Designing a minibinder against flavodoxin

The starting design is a helical minibinder of 92 residues that lies against a group of surface loops on flavodoxin, a small electron-transfer protein. All structures and binding outcomes here come from computation, and none has been measured.

The target sequence: MASVKVVFATITGNNEDVADIIAEALENKGITVDVEEISQVDAFDLEEFDGVIVCPYTYDEGALPDEGMDFYEDLADVDLSGKVYGVAGSGDTFYGEYFCTAVDDFGTQLAKAGATKGAENVKINLAPDSDEDIEILENFAGEFAAKLEEN

The starting binder: PRERVKNPAIKRIQNLVKKLDKKLIKPSYEVIKEILKEIEEKDKKLDKVLDENEEDVEEYLEDLEKAKSSKEAIDALRKILKLFSKVIPLPQ

The predicted pose of the binder on its target:
């Protein structure tokens, strides 16, 4: 049975909702999922999972979540070869060029750690509460699960 | 269109969410009540959010007062911020 770590960082709770929607979709496909807040996650423990998904907020001017900096930096020293990664986050389009740039940054970092991309990055504006937003996240989970099965 | 945050009261709430401190459960409640009163008095747009969501705000303040863990307190603060995110830009 495949196992996935879902790691979230949130200010409003919207990125926890993103993580929960993805986790439920993966669990419905028979995948074991562990959802945890980023400040409580040791990046070195990711080696114990088949896949990792990060759901980060983006802070002012594109800064990464403060509480996720140790996790982010430690990824440079972790070997995720043979693992599948995905990144999905909620942001605010008000921030223009900085909209959800933390999603891109975590994706780059996970790829540098050796993980294979499991699905295209997802960027949601505000709460993931429309039928369209939910469908996008469920499709992300489906693509991720398919890639995880191939891997 | 939503405007950039100009009220420092919102930044104070964001900082409380970001700083996990089990000792702050009770101070967070009193601080939040003080912040919401300042918003009510000084910011019509944000006060309208409080008025339109009065039942939810009362529920979240009660959750904060009765919180038994940092997680419960932080979750209540996040819900308050989520109400304001409807009218001002915030990190999510």
């Amino acid at each position: 049975m495949a196992s996935v770590k879902v790691v979230f960082a949130t200010i409003t709770g919207n990125n926890e909702d993103v993580a929960d929607i993805i986790a439920e979709a993966l669990e419905n496909k028979g995948i074991t999922v562990d959802v945890e807040e980023i400040s409580q996650v040791d990046a070195f423990d990711l080696e114990e999972f088949d896949g990792v998904i990060v759901c980060p907020y983006t802070y002012d001017e594109g800064a990464l979540p403060d509480e996720g900096m140790d996790f982010y930096e430690d990824l440079a020293d972790v070997d995720l070869s043979g693992k599948v990664y995905g990144v999905a986050g909620s942001g605010d389009t008000f921030y223009g060029e900085y909209f959800c740039t933390a999603v891109d940054d975590f994706g780059t970092q996970l790829a540098k750690a050796g993980a294979t991309k499991g699905a295209e990055n997802v960027k949601i504006n505000l709460a993931p509460d429309s039928d369209e937003d939910i469908e996008i996240l469920e499709n992300f989970a489906g693509e991720f699960a398919a890639k995880l099965e191939e891997n | 269109p939503r405007e950039r945050v100009k009220n420092p009261a919102i930044k104070r709430i964001q900082n409380l969410v970001k700083k996990l401190d089990k000792k702050l459960i009770k101070p967070s409640y009193e601080v939040i009540k003080e912040i919401l009163k300042e918003i009510e008095e000084k910011d019509k747009k944000l006060d309208k959010v409080l008025d339109e969501n009065e039942e939810d705000v009362e529920e979240y303040l009660e959750d904060l007062e009765k919180a038994k863990s940092s997680k419960e307190a932080i979750d209540a603060l996040r819900k308050i911020l989520k109400l304001f995110s409807k009218v001002i830009p915030l990190p999510q």

From the binder's first helix, V17 and K18 meet target I11, and K18 also reaches target Y59 and D66. From its fourth helix, R78 lies along the target's T10 to T12 loop, while K71 and K82 form salt bridges with target E16 and D17. Near the binder's N-terminus, R2 pairs with target D92 and R4 rests on target F94. The C-terminal tail, P89 to Q92, runs past the target's aromatic residues Y57, Y59, F94 and Y95 and ends in hydrogen bonds to target T10, I11, T12 and N14.

Each variant carries mutations in the binder and is compared with the current lead, the best design up to that point.

1. Is predicted binding increased, decreased or unchanged by R78N together with I88V? Greatly decreased. In the fourth helix, R78 donates a hydrogen bond to the backbone of target T10 and lays its long side chain across target T10, I11 and T12, while I88 in the tail only grazes target D92. The variant has no reliably modelled position on the target. Asparagine's short reach is the likelier cause, but this pair cannot separate the two mutations.

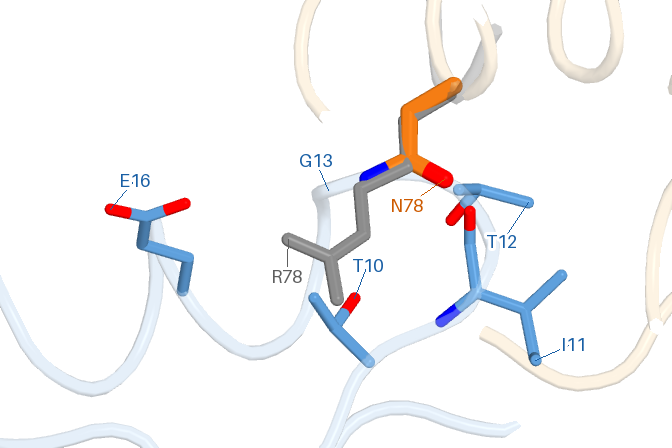
R78N beside target T10, I11, T12, G13 and E16, with the old side chain in gray, the new one in orange and the target's residues in blue. The close-ups each come from a single predicted structure, whose polar contacts are dashed; some don't hold up in repeat predictions, and the text doesn't count them.

2. Does V17M make for tighter, looser or the same binding? About the same, by prediction. V17 in the first helix sits against target I11, which methionine only brushes. Binder K18 and R78 also lose contact with I11, but R78 gains a salt bridge to target E37. The gain may offset the losses, and the starting design remains the current lead.

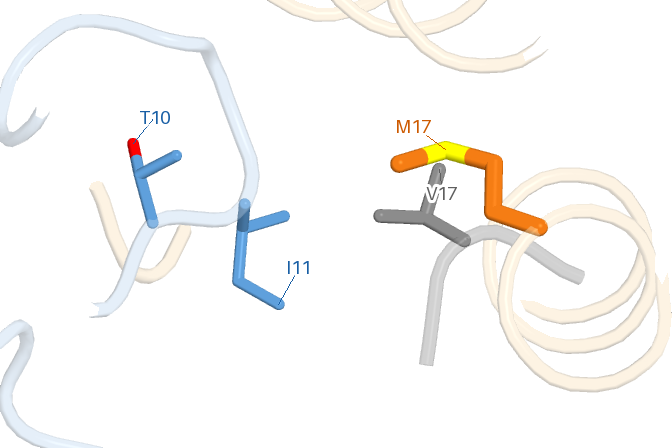
V17M with target T10 and I11.

3. How does R78L change affinity for the target? It probably lowers it sharply. Leucine keeps some of arginine's hydrocarbon character, but its side chain cannot hydrogen-bond to the backbone of target T10, and no dependable complex emerges. With R78 changed alone, we can infer that this loop favors a long side chain with a hydrogen-bond donor at its tip, which neither leucine nor asparagine supplies.

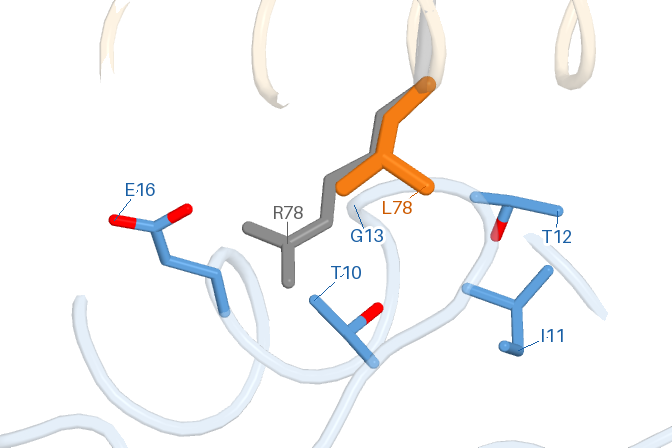
R78L, laid onto the earlier design's pose, with target T10, I11, T12, G13 and E16.

4. Does P91I weaken the interaction? Yes, the predicted interaction is much weaker. P91, in the tail, nestles among target I11, Y57 and Y59, whereas the isoleucine variant cannot be placed with confidence. Proline's compact ring stacks well against aromatic side chains and restricts its own backbone. Isoleucine is hydrophobic too, so shape or rigidity is probably what it lacks.

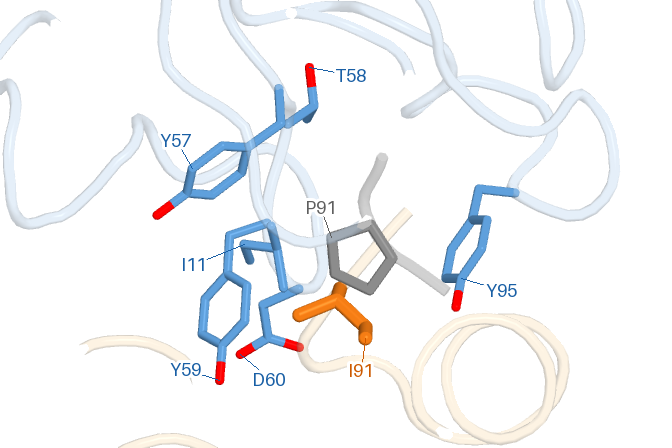
P91I among target I11, Y57, T58, Y59, D60 and Y95.

5. With I88L and P89D together, is binding increased, decreased or unchanged? Decreased, in the prediction. I88 has only a glancing contact with target D92, while P89 rests on target F94 and Y95. How the variant sits is uncertain. Aspartate would put a negative charge against aromatic rings on an already acidic target, a plausible cause of the loss, although I88L may contribute.

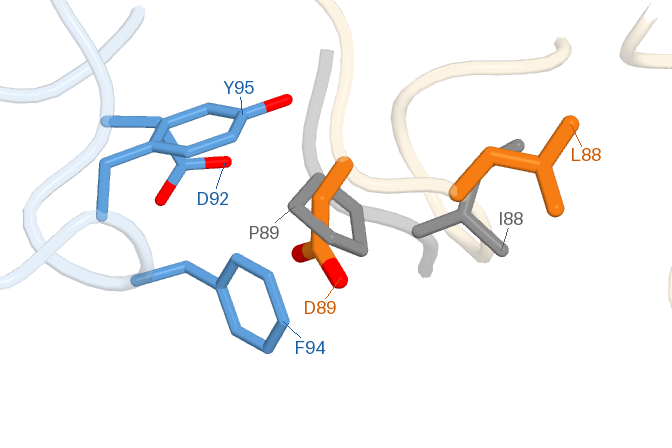
P89D and I88L with target D92, F94 and Y95.

6. What is the verdict on L90R: tighter, looser or the same? Far looser, as modelled. L90 leans on target T12, and its backbone hydrogen-bonds to target D92. With arginine there, no convincing bound arrangement is found. A positive charge might seem welcome near an aspartate, but the existing bond comes from the binder's backbone, and the side chain appears to need a nonpolar fit against T12.

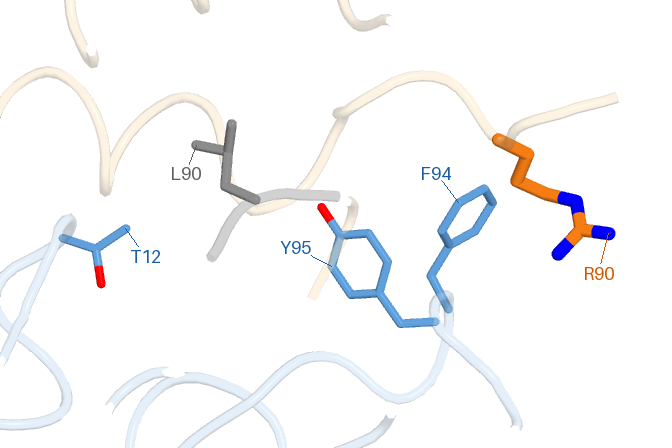
L90R, laid onto the earlier design's pose, with target T12, F94 and Y95.

7. How do E3Y and L90V together change affinity? They are predicted to lower it a great deal. E3, in the N-terminal loop, just skims target F94, and L90 supplies the tail's contacts with target T12 and D92. Tyrosine could in principle stack on F94, but the variant yields no trustworthy complex in which to look. This pair alone cannot tell us how the loss divides.

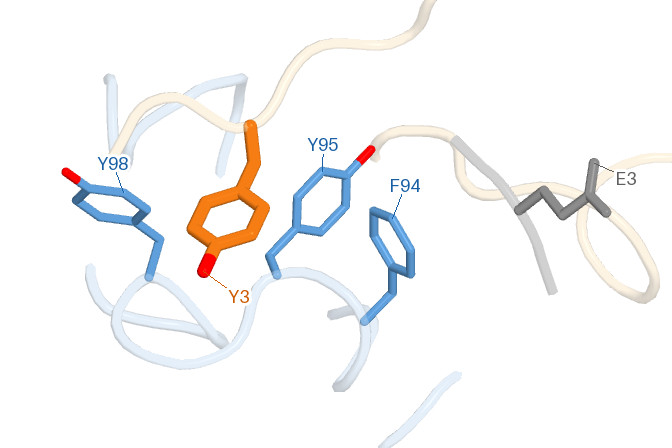
E3Y, laid onto the earlier design's pose, with target F94, Y95 and Y98.

8. Does L90V alone weaken the interaction? Yes, it is predicted to weaken it, again leaving the binder's placement unresolved. Valine is nonpolar, but it is shorter than leucine and branches next to the backbone, so it may fail to reach target T12 while the backbone bonds to target D92. The drop is smaller than in the previous variant, hinting that E3Y carries a cost of its own.

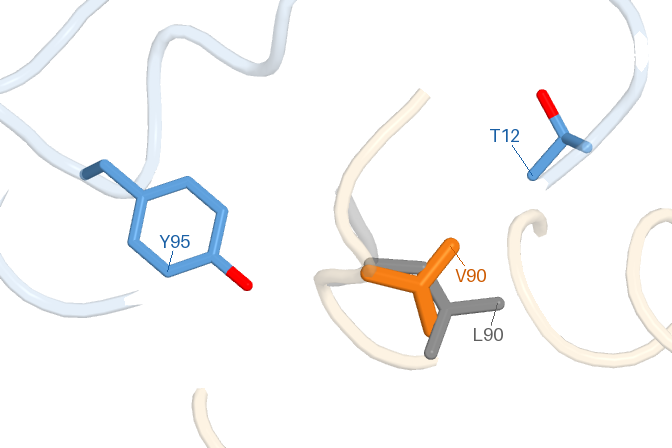
L90V with target T12 and Y95.

9. Does P91A leave binding increased, decreased or unchanged? Predicted binding is greatly decreased. Alanine offers little surface to target I11, Y57 and Y59 and frees the backbone, and the variant finds no well-defined seat. Since both a larger and a smaller nonpolar residue fare badly, the likely requirement is the proline ring itself.

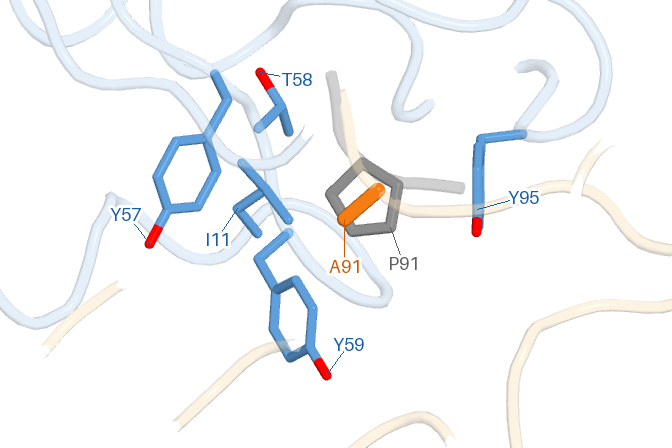
P91A among target I11, Y57, T58, Y59 and Y95.

10. Is binding tighter, looser or the same with I74K? Tighter, by prediction. I74 in the fourth helix makes no lasting contact with the target, while lysine reaches E37 on a target strand and forms a salt bridge. Binder R78 now pairs with E37 too, and binder L81 settles against target I11 as V17 leaves it. An idle hydrophobic residue has become a partner for an acid, which probably explains the gain. This variant becomes the current lead.

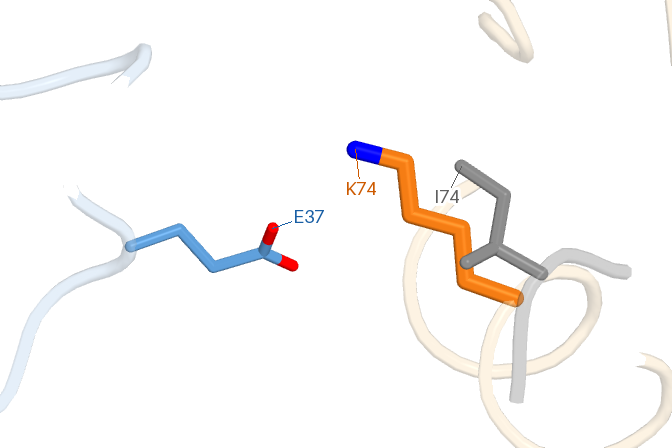
I74K with target E37.

11. How does K82L change affinity? It probably raises it. K82, further along the fourth helix, hydrogen-bonds to target N14 and forms a salt bridge with target D17. Leucine gives these up and rests on target T12 instead. Exposed polar contacts compete with water and often yield little, so covering the threonine may be worth more. The current lead now carries I74K and K82L.

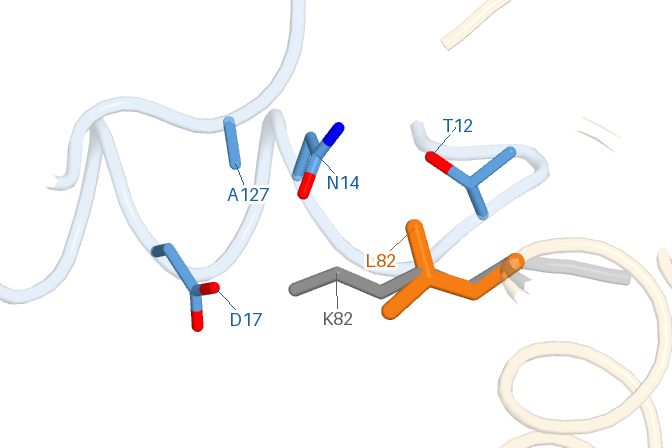
K82L with target T12, N14, D17 and A127.

12. Does R2I weaken the interaction? Yes, the computed interaction is weaker. R2 in the N-terminal loop forms a salt bridge with target D92, whereas isoleucine makes only faint contact with target F94. Binder K11 also loses a hydrogen bond to target Y59. The slight nonpolar contact apparently fails to repay these losses, and the current lead keeps R2.

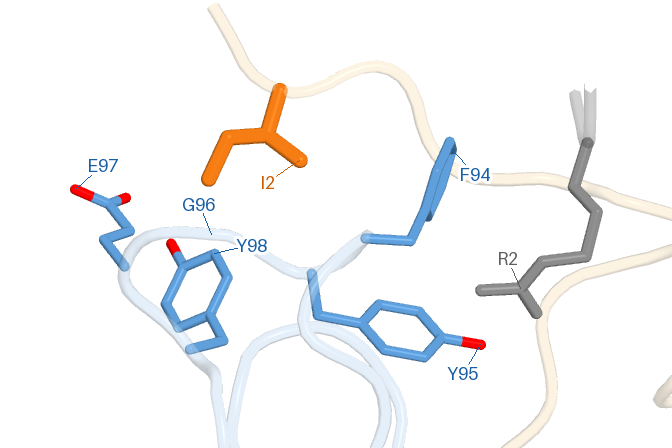
R2I, with the old binder laid onto the new pose, beside target F94, Y95, G96, E97 and Y98.

13. Is binding increased, decreased or unchanged by Q92N? Greatly decreased, in the prediction. The binder's last residue, Q92, hydrogen-bonds through its backbone to target T10, I11 and T12, bonds through its side chain to target T12 and N14, and lies against target S90, G91 and L126. Asparagine, one carbon shorter, keeps backbone bonds to T10 and T12, but others shift to target N14 and N15, and its side chain bonds to S90 and G91 instead.

Binder L90 gains contact with target T12, yet binder Q14 and K18 lose target Y59, and binder L81 loses target I11. The shorter residue seems to reseat the tail at the expense of contacts elsewhere.

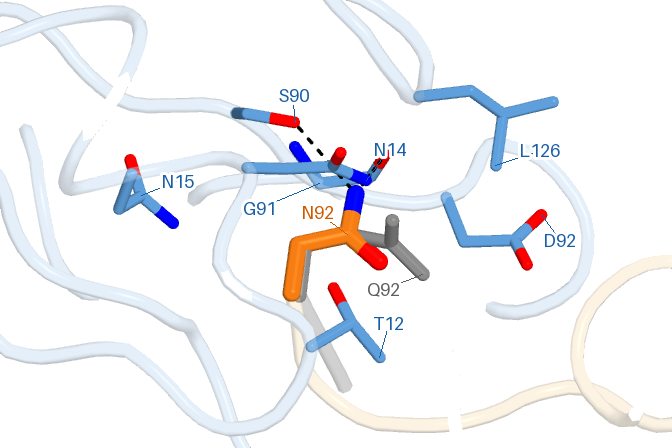
Q92N among target T12, N14, N15, S90, G91, D92 and L126.

14. Do R2I and L90M together give tighter, looser or the same binding? Tighter, as modelled. I2 gives up the salt bridge to target D92 and finds no stable partner. In the current lead, L90 only skirts target T12, D92 and Y95, but M90 sits firmly against T12 and restores the backbone hydrogen bond to D92. Binder K6 gains a salt bridge to target E61, and binder Q14 and K18 gain contact with target I11 and D66 respectively, while binder K11 loses its bond to target Y59 and binder P89 lets go of target Y95.

Because R2I alone does worse on the same background, L90M probably drives the gain. Methionine is longer than valine, more flexible than leucine and, unlike arginine, uncharged. Both mutations pass into the current lead.

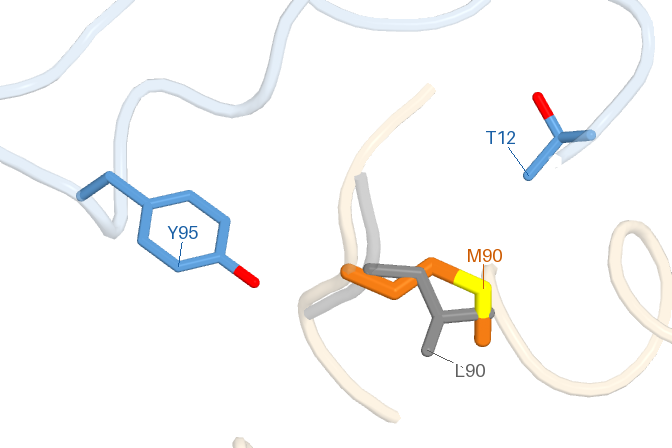
L90M with target T12 and Y95.

15. How does L81M change affinity? It probably lowers it substantially. L81 in the fourth helix presses against target I11, which methionine hardly reaches. The salt bridge from binder K6 to target E61 goes, as does the contact of binder P91 with target Y95. Leucine's branched shape may fit I11 better, though these changes only partly explain so large a drop.

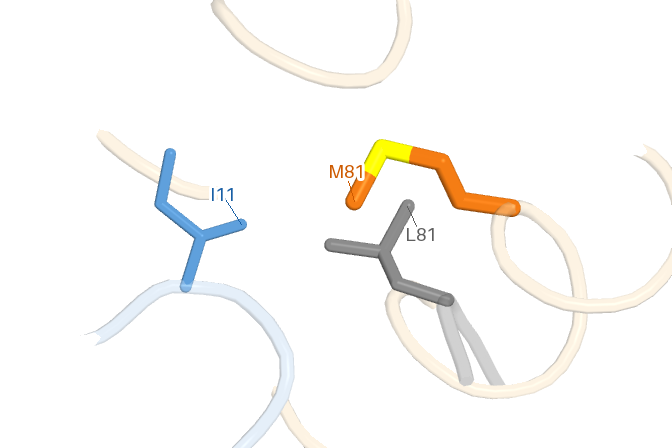
L81M with target I11.

16. Do K74R and Q92A together weaken the interaction? Yes, the predicted interaction is far weaker. R74 preserves the salt bridge to target E37. A92 still hydrogen-bonds through its backbone, now including target N14 and N15, but loses glutamine's side-chain bonds to target T12 and N14 and its contact with target G91 and L126. Binder R78 also loses target I11, M90 its bond to target D92, and P91 target Y95. The resemblance to Q92N points toward Q92A, although neither mutation is tested alone.

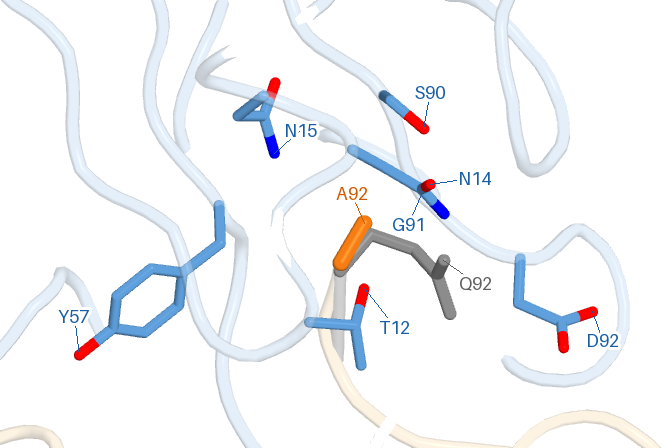
Q92A among target T12, N14, N15, Y57, S90, G91 and D92.

17. Does K18D leave binding increased, decreased or unchanged? Predicted binding is greatly decreased. From the first helix, K18 stretches along target I11, D66 and E67 and forms a salt bridge with D66. The aspartate variant has no reliable placement. Its short, negative side chain would forfeit that packing and face the target's acids, so repulsion is a reasonable inference.

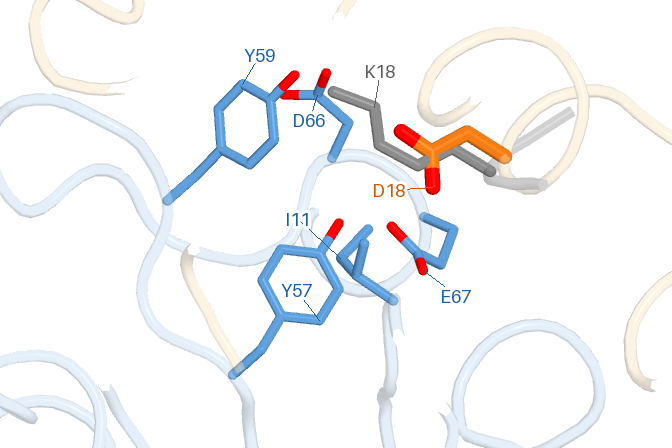
K18D, laid onto the earlier design's pose, with target I11, Y57, Y59, D66 and E67.

The best design overall is variant 14, which carries R2I, I74K, K82L and L90M. It is predicted to bind far better than the starting design, and its interface is modelled with confidence.

The final binder: PIERVKNPAIKRIQNLVKKLDKKLIKPSYEVIKEILKEIEEKDKKLDKVLDENEEDVEEYLEDLEKAKSSKEAKDALRKILLLFSKVIPMPQ

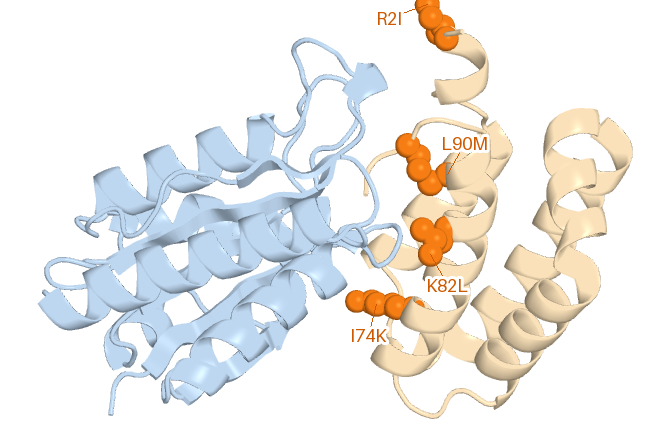
The final complex, with the target in pale blue, the binder in pale orange and the side chains that differ from the start as orange spheres.

What does this target want from a binder? The predictions favor close cover of its T10 to T12 loop, with arginine at binder position 78 to bond to the backbone, leucine at 81 against target I11, and leucine at 82 and methionine at 90 against target T12. They favor a tail with proline at 91 among the target's tyrosines, probably proline at 89 against target F94, and glutamine at 92 to hold the terminal hydrogen bonds in place.

Around that core, they favor positive side chains facing the target's acids, above all binder K18 at target D66 and binder K74 at target E37. In the final model, binder K6, K11 and K71 also pair with target E61, D60 and E16. Binder position 17 tolerates methionine in the starting design, and isoleucine at position 2 is favored only in company with M90. The predictions argue against an acid at 18 and probably at 89, shorter side chains at 78 and 92, arginine or valine at 90, methionine at 81, and giving up the proline at 91.